Reading a nanobody interface on a MoaD/ThiS family protein

A lysine stands at the end of a helix on the target, a MoaD/ThiS family protein from a Candidatus Bathyarchaeota archaeon. Its long side chain offers a binder both a greasy stem and a positive tip, and close by lie two phenylalanines and a strand rich in glutamate. Nothing here comes from a binding experiment: every structure and outcome is computed.

The target sequence: MLRVKVVLFGHLREAVGCKELEIENLNITQVNDVIDFLKNKFPNFKEILGKLAPGEAIAILVNNKVALKNAELKNGDEVVLIPPISGG

The starting nanobody: QVQLVESGGGPVEAGGSLRLSCAASGRTSSIDSMAWFRQAPGKEREFLSVLFFEVGASSIADSVKGRFTMSRDPAKITVYLQMNGLKPEDTAVYYCAATSPEQVPSPSRVKYYDDWGQGTQVTVSS

Co-folded model of the target and the binder:
């Protein structure tokens, strides 16, 4: 069973309703799987991602290093999700 | 609906440990998540921890991280709060809460939870 910690900032934290989640799930192998999990469980998270403007993206860190959505995850990894900064 | 019964509270000396239990009964197949909150005298209810059952996700508040651990009994709808290194500041009524999947998740918010236990008193002496 893969265990991953997900840390959320800004609007993403508000959309999920907590600062962080520990996810224990056999179907999570990449950052994309974490994002899909959050979209499926948290409608407000899904809405934020669906409303991103062209060129906007959430920032992803895996163990404090910049990562892409297809980055593979290992047991005990920490995924940080940071919303884009709006101009205002 | 769902009935929640907390147990395991009581007096404890500072530095000590307690394990709280919350047993759910009634329409337990509809439970999506269960959580622990506490309310110290004169304060609002404080979120401590949540466990989402089907999806295998959990969260714990920073104020108790490293000292408190939430878990569940895999055979029943029962959750636990293991409390270690207790301090006088942990003195509060501890509440168990549960909600169904139809609510929009907001696990740190009191209004997210449909059902609440009556609470169990934890008193930590110095």

Residues are numbered sequentially along each chain, without an antibody numbering scheme. The lysine is target K41, and it begins in a salt bridge with D32 of the binder's CDR1. CDR2 runs along the target strand, with backbone hydrogen bonds to target E22 and E24, while CDR3 lies against target G17, C18 and F42. Every edit is made in the binder, and each round is compared with the current lead, initially the starting nanobody.

Round 1. What happens with E54→D + V104→I, in CDR2 and CDR3?

Prediction: The modelled interaction gets stronger, and this design becomes the current lead. E54 had no steady partner, whereas the shorter D54 forms a salt bridge with target K41. V104 grazed target N44, and I104 brushes P43 as well. The new charge pair is a plausible cause, though the edits arrive together.

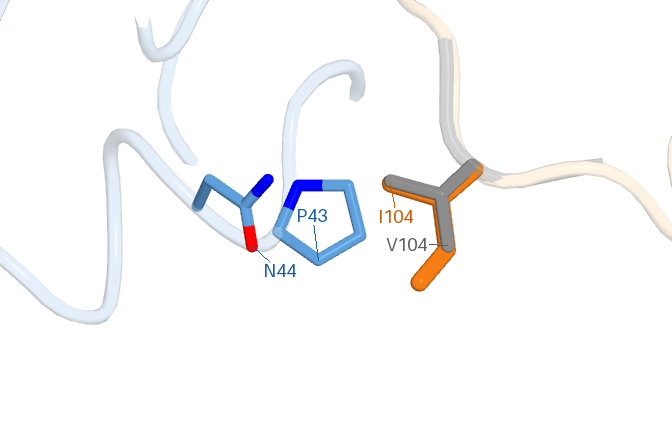
V104→I beside target P43 and N44, with the old side chain gray, the new one orange and target residues blue. Here and below, any dashes link polar atoms that lie close in one sampled model; only those that persist from model to model count as bonds in the text.

Round 2. How does the binder fare with F52→Y + S108→G, in CDR2 and CDR3?

Prediction: Predicted affinity decreases sharply, and the current lead stays. F52 rested against target K41 and F42, and S108 hydrogen-bonded to the backbone of target G17. The variant cannot be placed reliably, so its contacts are unknown. An added hydroxyl in a greasy spot or a more flexible loop could be responsible.

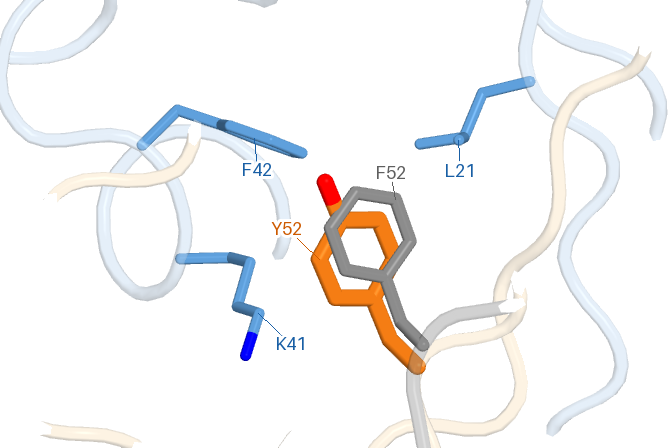
F52→Y with target L21, K41 and F42.

Round 3. What does G56→R do in CDR2?

Prediction: The design is predicted to bind better and takes over as the current lead. R56 keeps glycine's backbone hydrogen bond to target E24 and adds a side chain that lies along that glutamate and forms a salt bridge with it. Binder A57 also gains contact with target I23. A long, positive residue appears to suit this acidic strand.

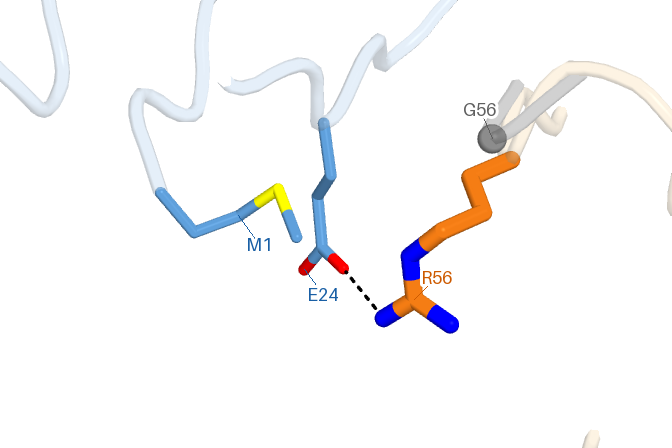
G56→R with target M1 and E24.

Round 4. What follows from V55→I + P107→V, in CDR2 and CDR3?

Prediction: Predicted affinity is lower, so neither edit is kept. I55 stays against target F37 and gains a hydrogen bond from its backbone to N25, but loses valine's contact with K41. V107, which has the backbone NH that proline lacks, bonds to target V16 and adds F42 to its contacts with G17 and C18. Binder E102 and Q103 engage the target helix, while P105 leaves target F42 and S108 loses its backbone pairing with target G17. This exchange does not clearly explain the decline.

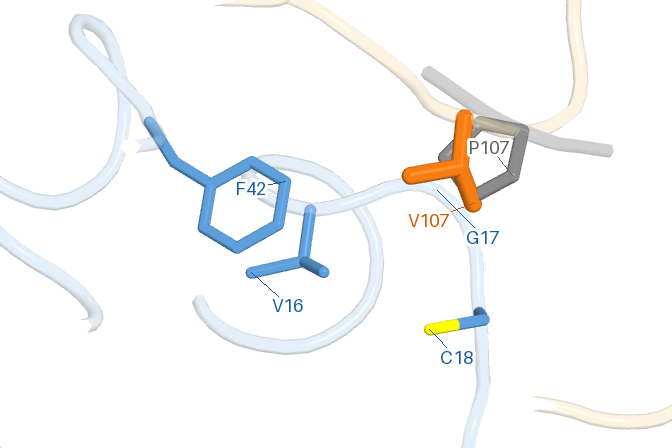
P107→V with target V16, G17, C18 and F42.

Round 5. How does CDR2 respond to F52→W + S58→V?

Prediction: The modelled interaction gets much weaker, and the current lead is unchanged. W52 still meets target K41 and F42, and V58 still pairs with the backbone of target E22. Binder S59 and K65 gain contacts along the strand, but V55 slips off target K41 and S108 loses its backbone pairing with target G17. The extra bulk may shift the fit.

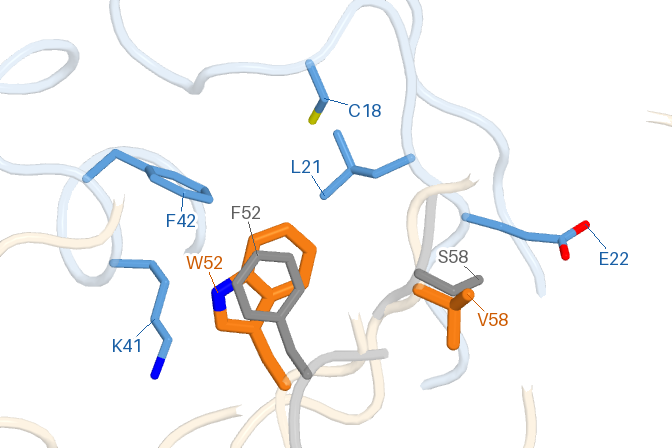
F52→W + S58→V with target C18, L21, E22, K41 and F42.

Round 6. What is the effect of F52→L in CDR2?

Prediction: Predicted affinity is about the same, and the edit is not adopted. Where phenylalanine sat firmly against target K41 and F42, leucine only skims them and L21. Binder P107 also loses contact with target C18. An aromatic ring therefore seems dispensable here.

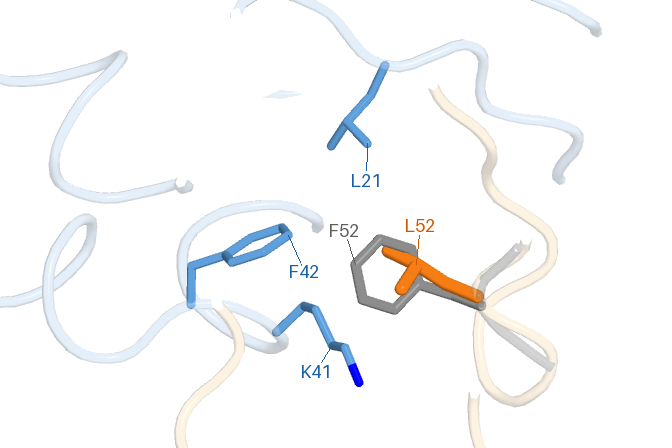
F52→L with target L21, K41 and F42.

Round 7. What comes of D32→T + R56→D + S58→A + S59→K, across CDR1 and CDR2?

Prediction: The variant is predicted to bind far worse and is dropped. No trustworthy placement emerges. The edits remove the charges that paired D32 with target K41 and R56 with target E24, putting an acid where it might repel the latter. They also replace the serines beside target C18, E20 and E22. No single edit can be blamed.

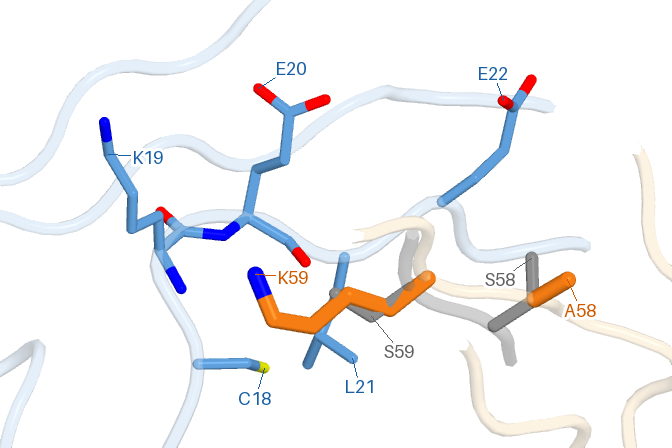
S59→K + S58→A, laid onto the earlier design's pose, with target C18, K19, E20, L21 and E22.

Round 8. Where does A57→W + S58→K take CDR2?

Prediction: Predicted affinity falls steeply, leaving the current lead in place. A57 nestled against target I23 and F37, and S58 paired with the backbone of target E22. The new arrangement is too uncertain to read, but tryptophan may be too large for a space that holds a methyl group.

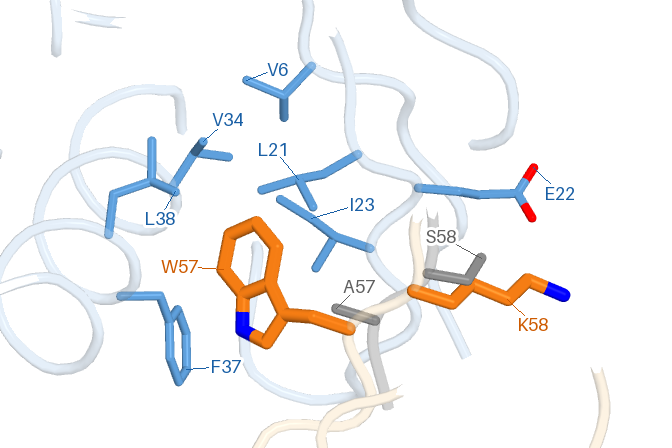
A57→W + S58→K with target V6, L21, E22, I23, V34, F37 and L38.

Round 9. What results from F52→L + P101→S + Q103→E + P107→V, in CDR2 and CDR3?

Prediction: Predicted affinity increases, and the whole set enters the current lead. L52 holds target K41 but no longer F42. Positions 101 and 103 had no steady partners, and now S101 grazes target K41 while E103 leans on P43. V107 again bonds to target V16 and reaches F42. The backbones of binder E102 and I104 hydrogen-bond to target K41, and I104 also meets F42.

In exchange, binder V55 leaves target K41, P105 leaves target F42, and S108 loses its backbone pairing with target G17. P107→V also featured in the setback of round 4, so its value may depend on the accompanying edits.

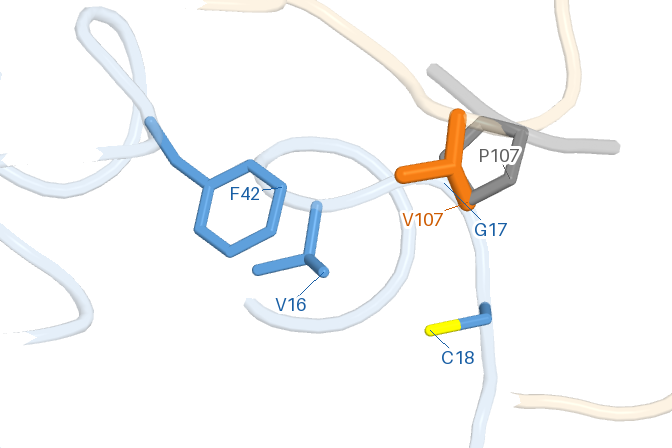
P107→V with target V16, G17, C18 and F42.

Round 10. How does S58→D + S59→T + E103→L + S106→T play out across CDR2 and CDR3?

Prediction: Predicted affinity is much lower, and the edits are discarded. Previously S58 and S59 followed the target strand, E103 lay against target P43, and S106 skimmed target V16 and G17. The variant has no dependable pose. An aspartate near target E20 and E22 could be repelled, though that is only one candidate.

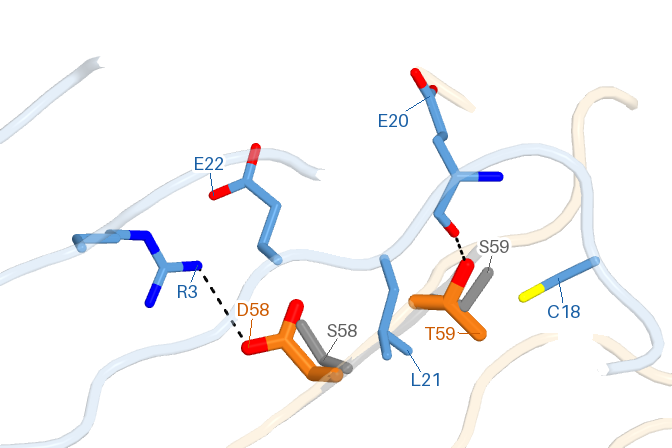
S59→T + S58→D with target R3, C18, E20, L21 and E22.

Round 11. What changes with R56→S + S108→D, in CDR2 and CDR3?

Prediction: The modelled interaction gets weaker, so the current lead remains. S56 keeps the backbone bond and contact with target E24, but lacks arginine's reach to M1. D108 stays against target G17 without serine's hydrogen bond, and binder P105 loses contact with target P43. Either edit could account for the cost.

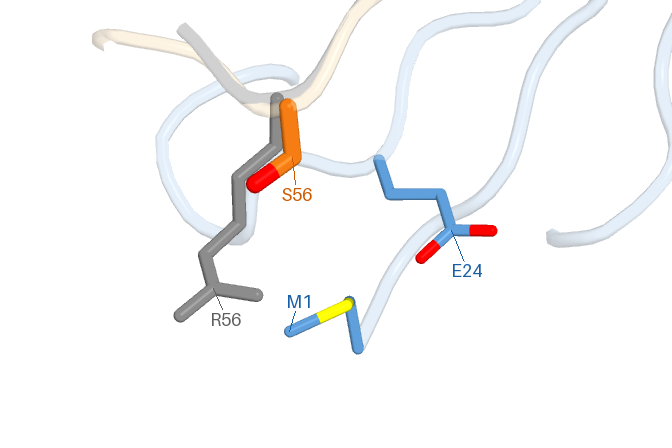
R56→S with target M1 and E24.

Round 12. What does V55→I + I104→V + S106→G + S108→G bring to CDR2 and CDR3?

Prediction: This design is predicted to bind much worse and is set aside. Its position on the target is unresolved. In the current lead, V55 meets target F37, I104 holds target K41 and F42, and the serines lie by target G17. The glycines may leave CDR3 too flexible to maintain its shape.

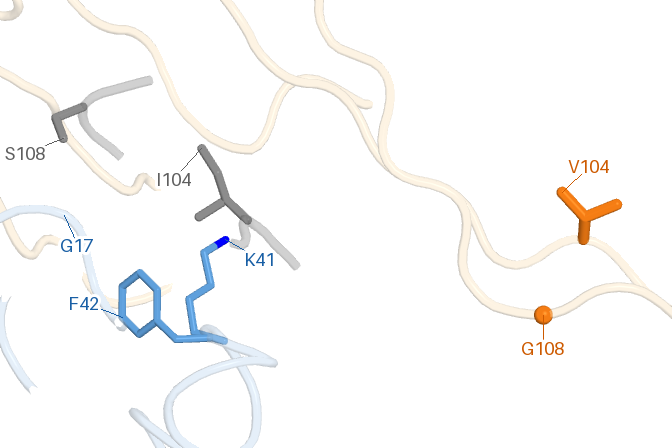
I104→V + S108→G, laid onto the earlier design's pose, with target G17, K41 and F42.

Round 13. What is the outcome of S58→G + E103→G, in CDR2 and CDR3?

Prediction: Predicted affinity decreases greatly, and the current lead holds. G58 preserves the backbone bond to target E22. G103 only brushes target K41 and P43, where glutamate leaned on P43, and binder P105 loses that proline too. Such modest changes hardly explain the size of the drop, although added flexibility may contribute.

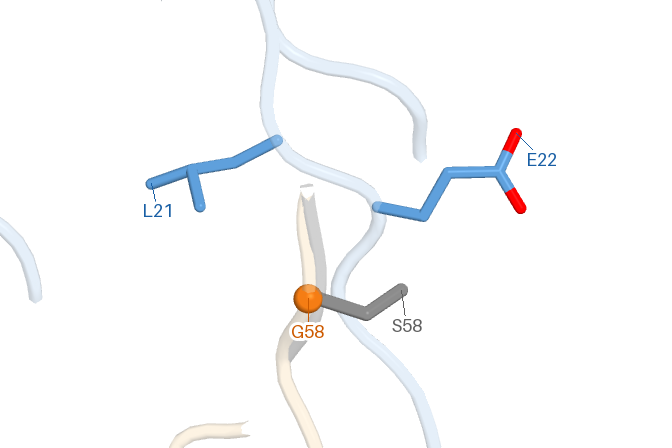
S58→G with target L21 and E22.

Round 14. What does V55→I do on its own in CDR2?

Prediction: Predicted affinity is higher, making this the current lead. I55 retains contact with target F37, reaches K41 and hydrogen-bonds through its backbone to N25. Binder D54 and I104 also settle against target K41. The extra carbon probably improves the fit around the lysine's stem. The same edit accompanied losses in rounds 4 and 12, which shows how little a combination reveals about each member.

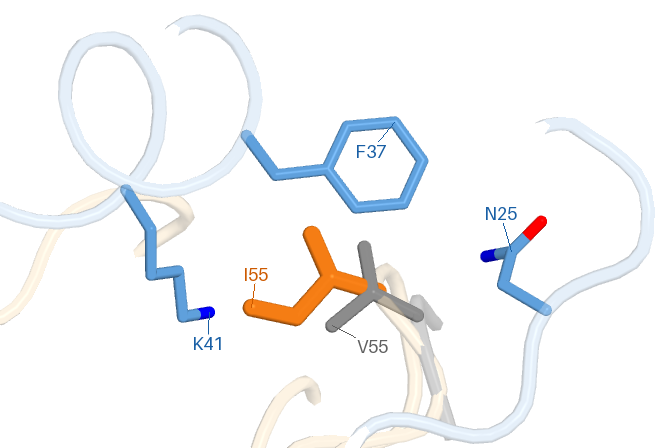
V55→I with target N25, F37 and K41.

Round 15. How does S58→H + V107→I fare in CDR2 and CDR3?

Prediction: The modelled interaction is essentially unchanged, and the edits are not carried forward. H58 keeps the backbone bond to target E22 and adds side-chain contact and a hydrogen bond. I107 reproduces valine's contacts with target V16, G17, C18 and F42. Framework D62 of the binder now sits near the like-charged target E20, perhaps offsetting any gain.

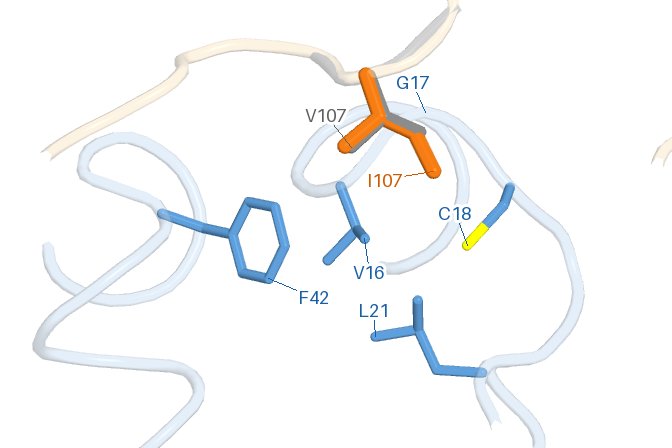
V107→I with target V16, G17, C18, L21 and F42.

Round 16. What happens when S58→Y + S106→T alters CDR2 and CDR3?

Prediction: Predicted affinity is far lower, so the current lead stands. Y58 still pairs with target E22. T106 hydrogen-bonds to target N44 and the A15 backbone, where serine merely grazed V16 and G17. However, binder I55 loses its bond to target N25, I104 leaves target K41, and P105 leaves target P43. The new bonds seem not to repay those losses.

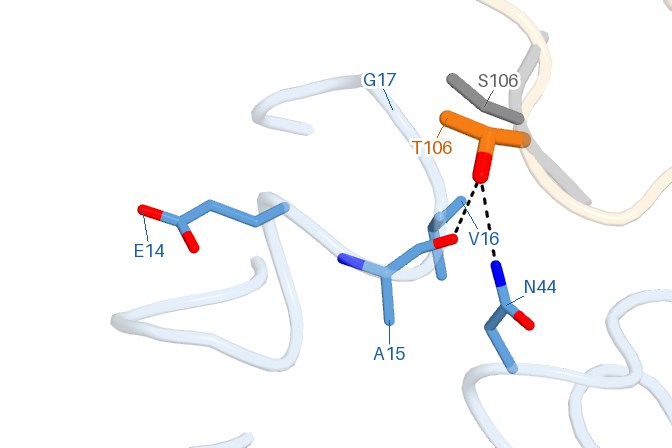
S106→T with target E14, A15, V16, G17 and N44.

Round 17. What is the effect of L52→T in CDR2?

Prediction: The modelled interaction gets much weaker, and leucine is retained. In the current lead L52 contacts both target K41 and F42, whereas T52 reaches only K41. Binder I55 loses its bond to target N25, and A57 comes away from target I23. Threonine is probably too short and polar to support this part of CDR2.

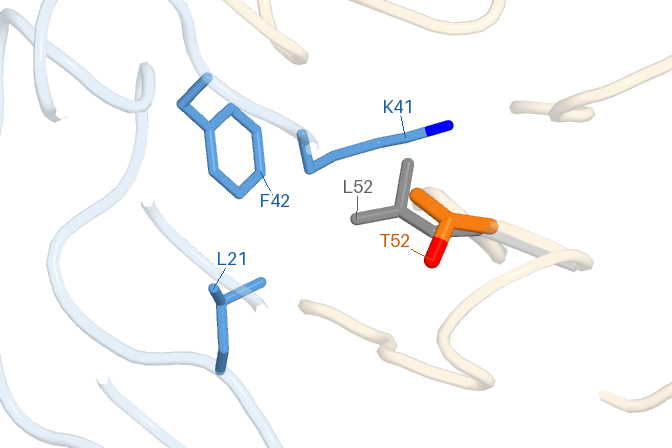
L52→T with target L21, K41 and F42.

The best design overall comes from round 14 and carries F52→L + E54→D + V55→I + G56→R + P101→S + Q103→E + V104→I + P107→V. Its interface is modelled with confidence, and it is predicted to bind far better than the starting nanobody.

Its sequence: QVQLVESGGGPVEAGGSLRLSCAASGRTSSIDSMAWFRQAPGKEREFLSVLLFDIRASSIADSVKGRFTMSRDPAKITVYLQMNGLKPEDTAVYYCAATSSEEIPSVSRVKYYDDWGQGTQVTVSS

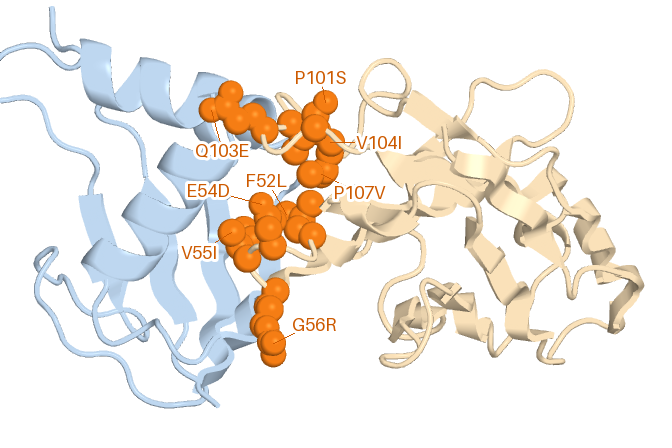
The final complex, with the target pale blue, the binder pale orange and side chains that differ from the start as orange spheres.

For this target, the predictions favor surrounding K41: an acid at binder position 54 for its charge, nonpolar residues at 52, 55 and 104 for its stem and the nearby F37 and F42, and backbone hydrogen bonds from 102 and 104. Leucine or phenylalanine suits 52, isoleucine suits 55, and valine or isoleucine at 107 covers target G17, C18 and F42 while bonding to V16. Binder E103 and P105 rest on target P43, and S108 bonds to target G17.

Along the target strand, the predictions favor backbone pairing from binder positions 56 and 58, with a small A57 against target I23 and S59 beside target C18 and E20. Arginine is preferred at 56, although its salt bridge does not persist in the final model. Framework D62 and K65 supply charge partners for target K19 and E20.

The clearest thing to avoid is threonine at 52. The predictions also discourage tyrosine or tryptophan there, bulk at 57, acids facing the strand's glutamates, new glycines in CDR3, and most replacements of S58 other than histidine, though these warnings all rest on combined edits.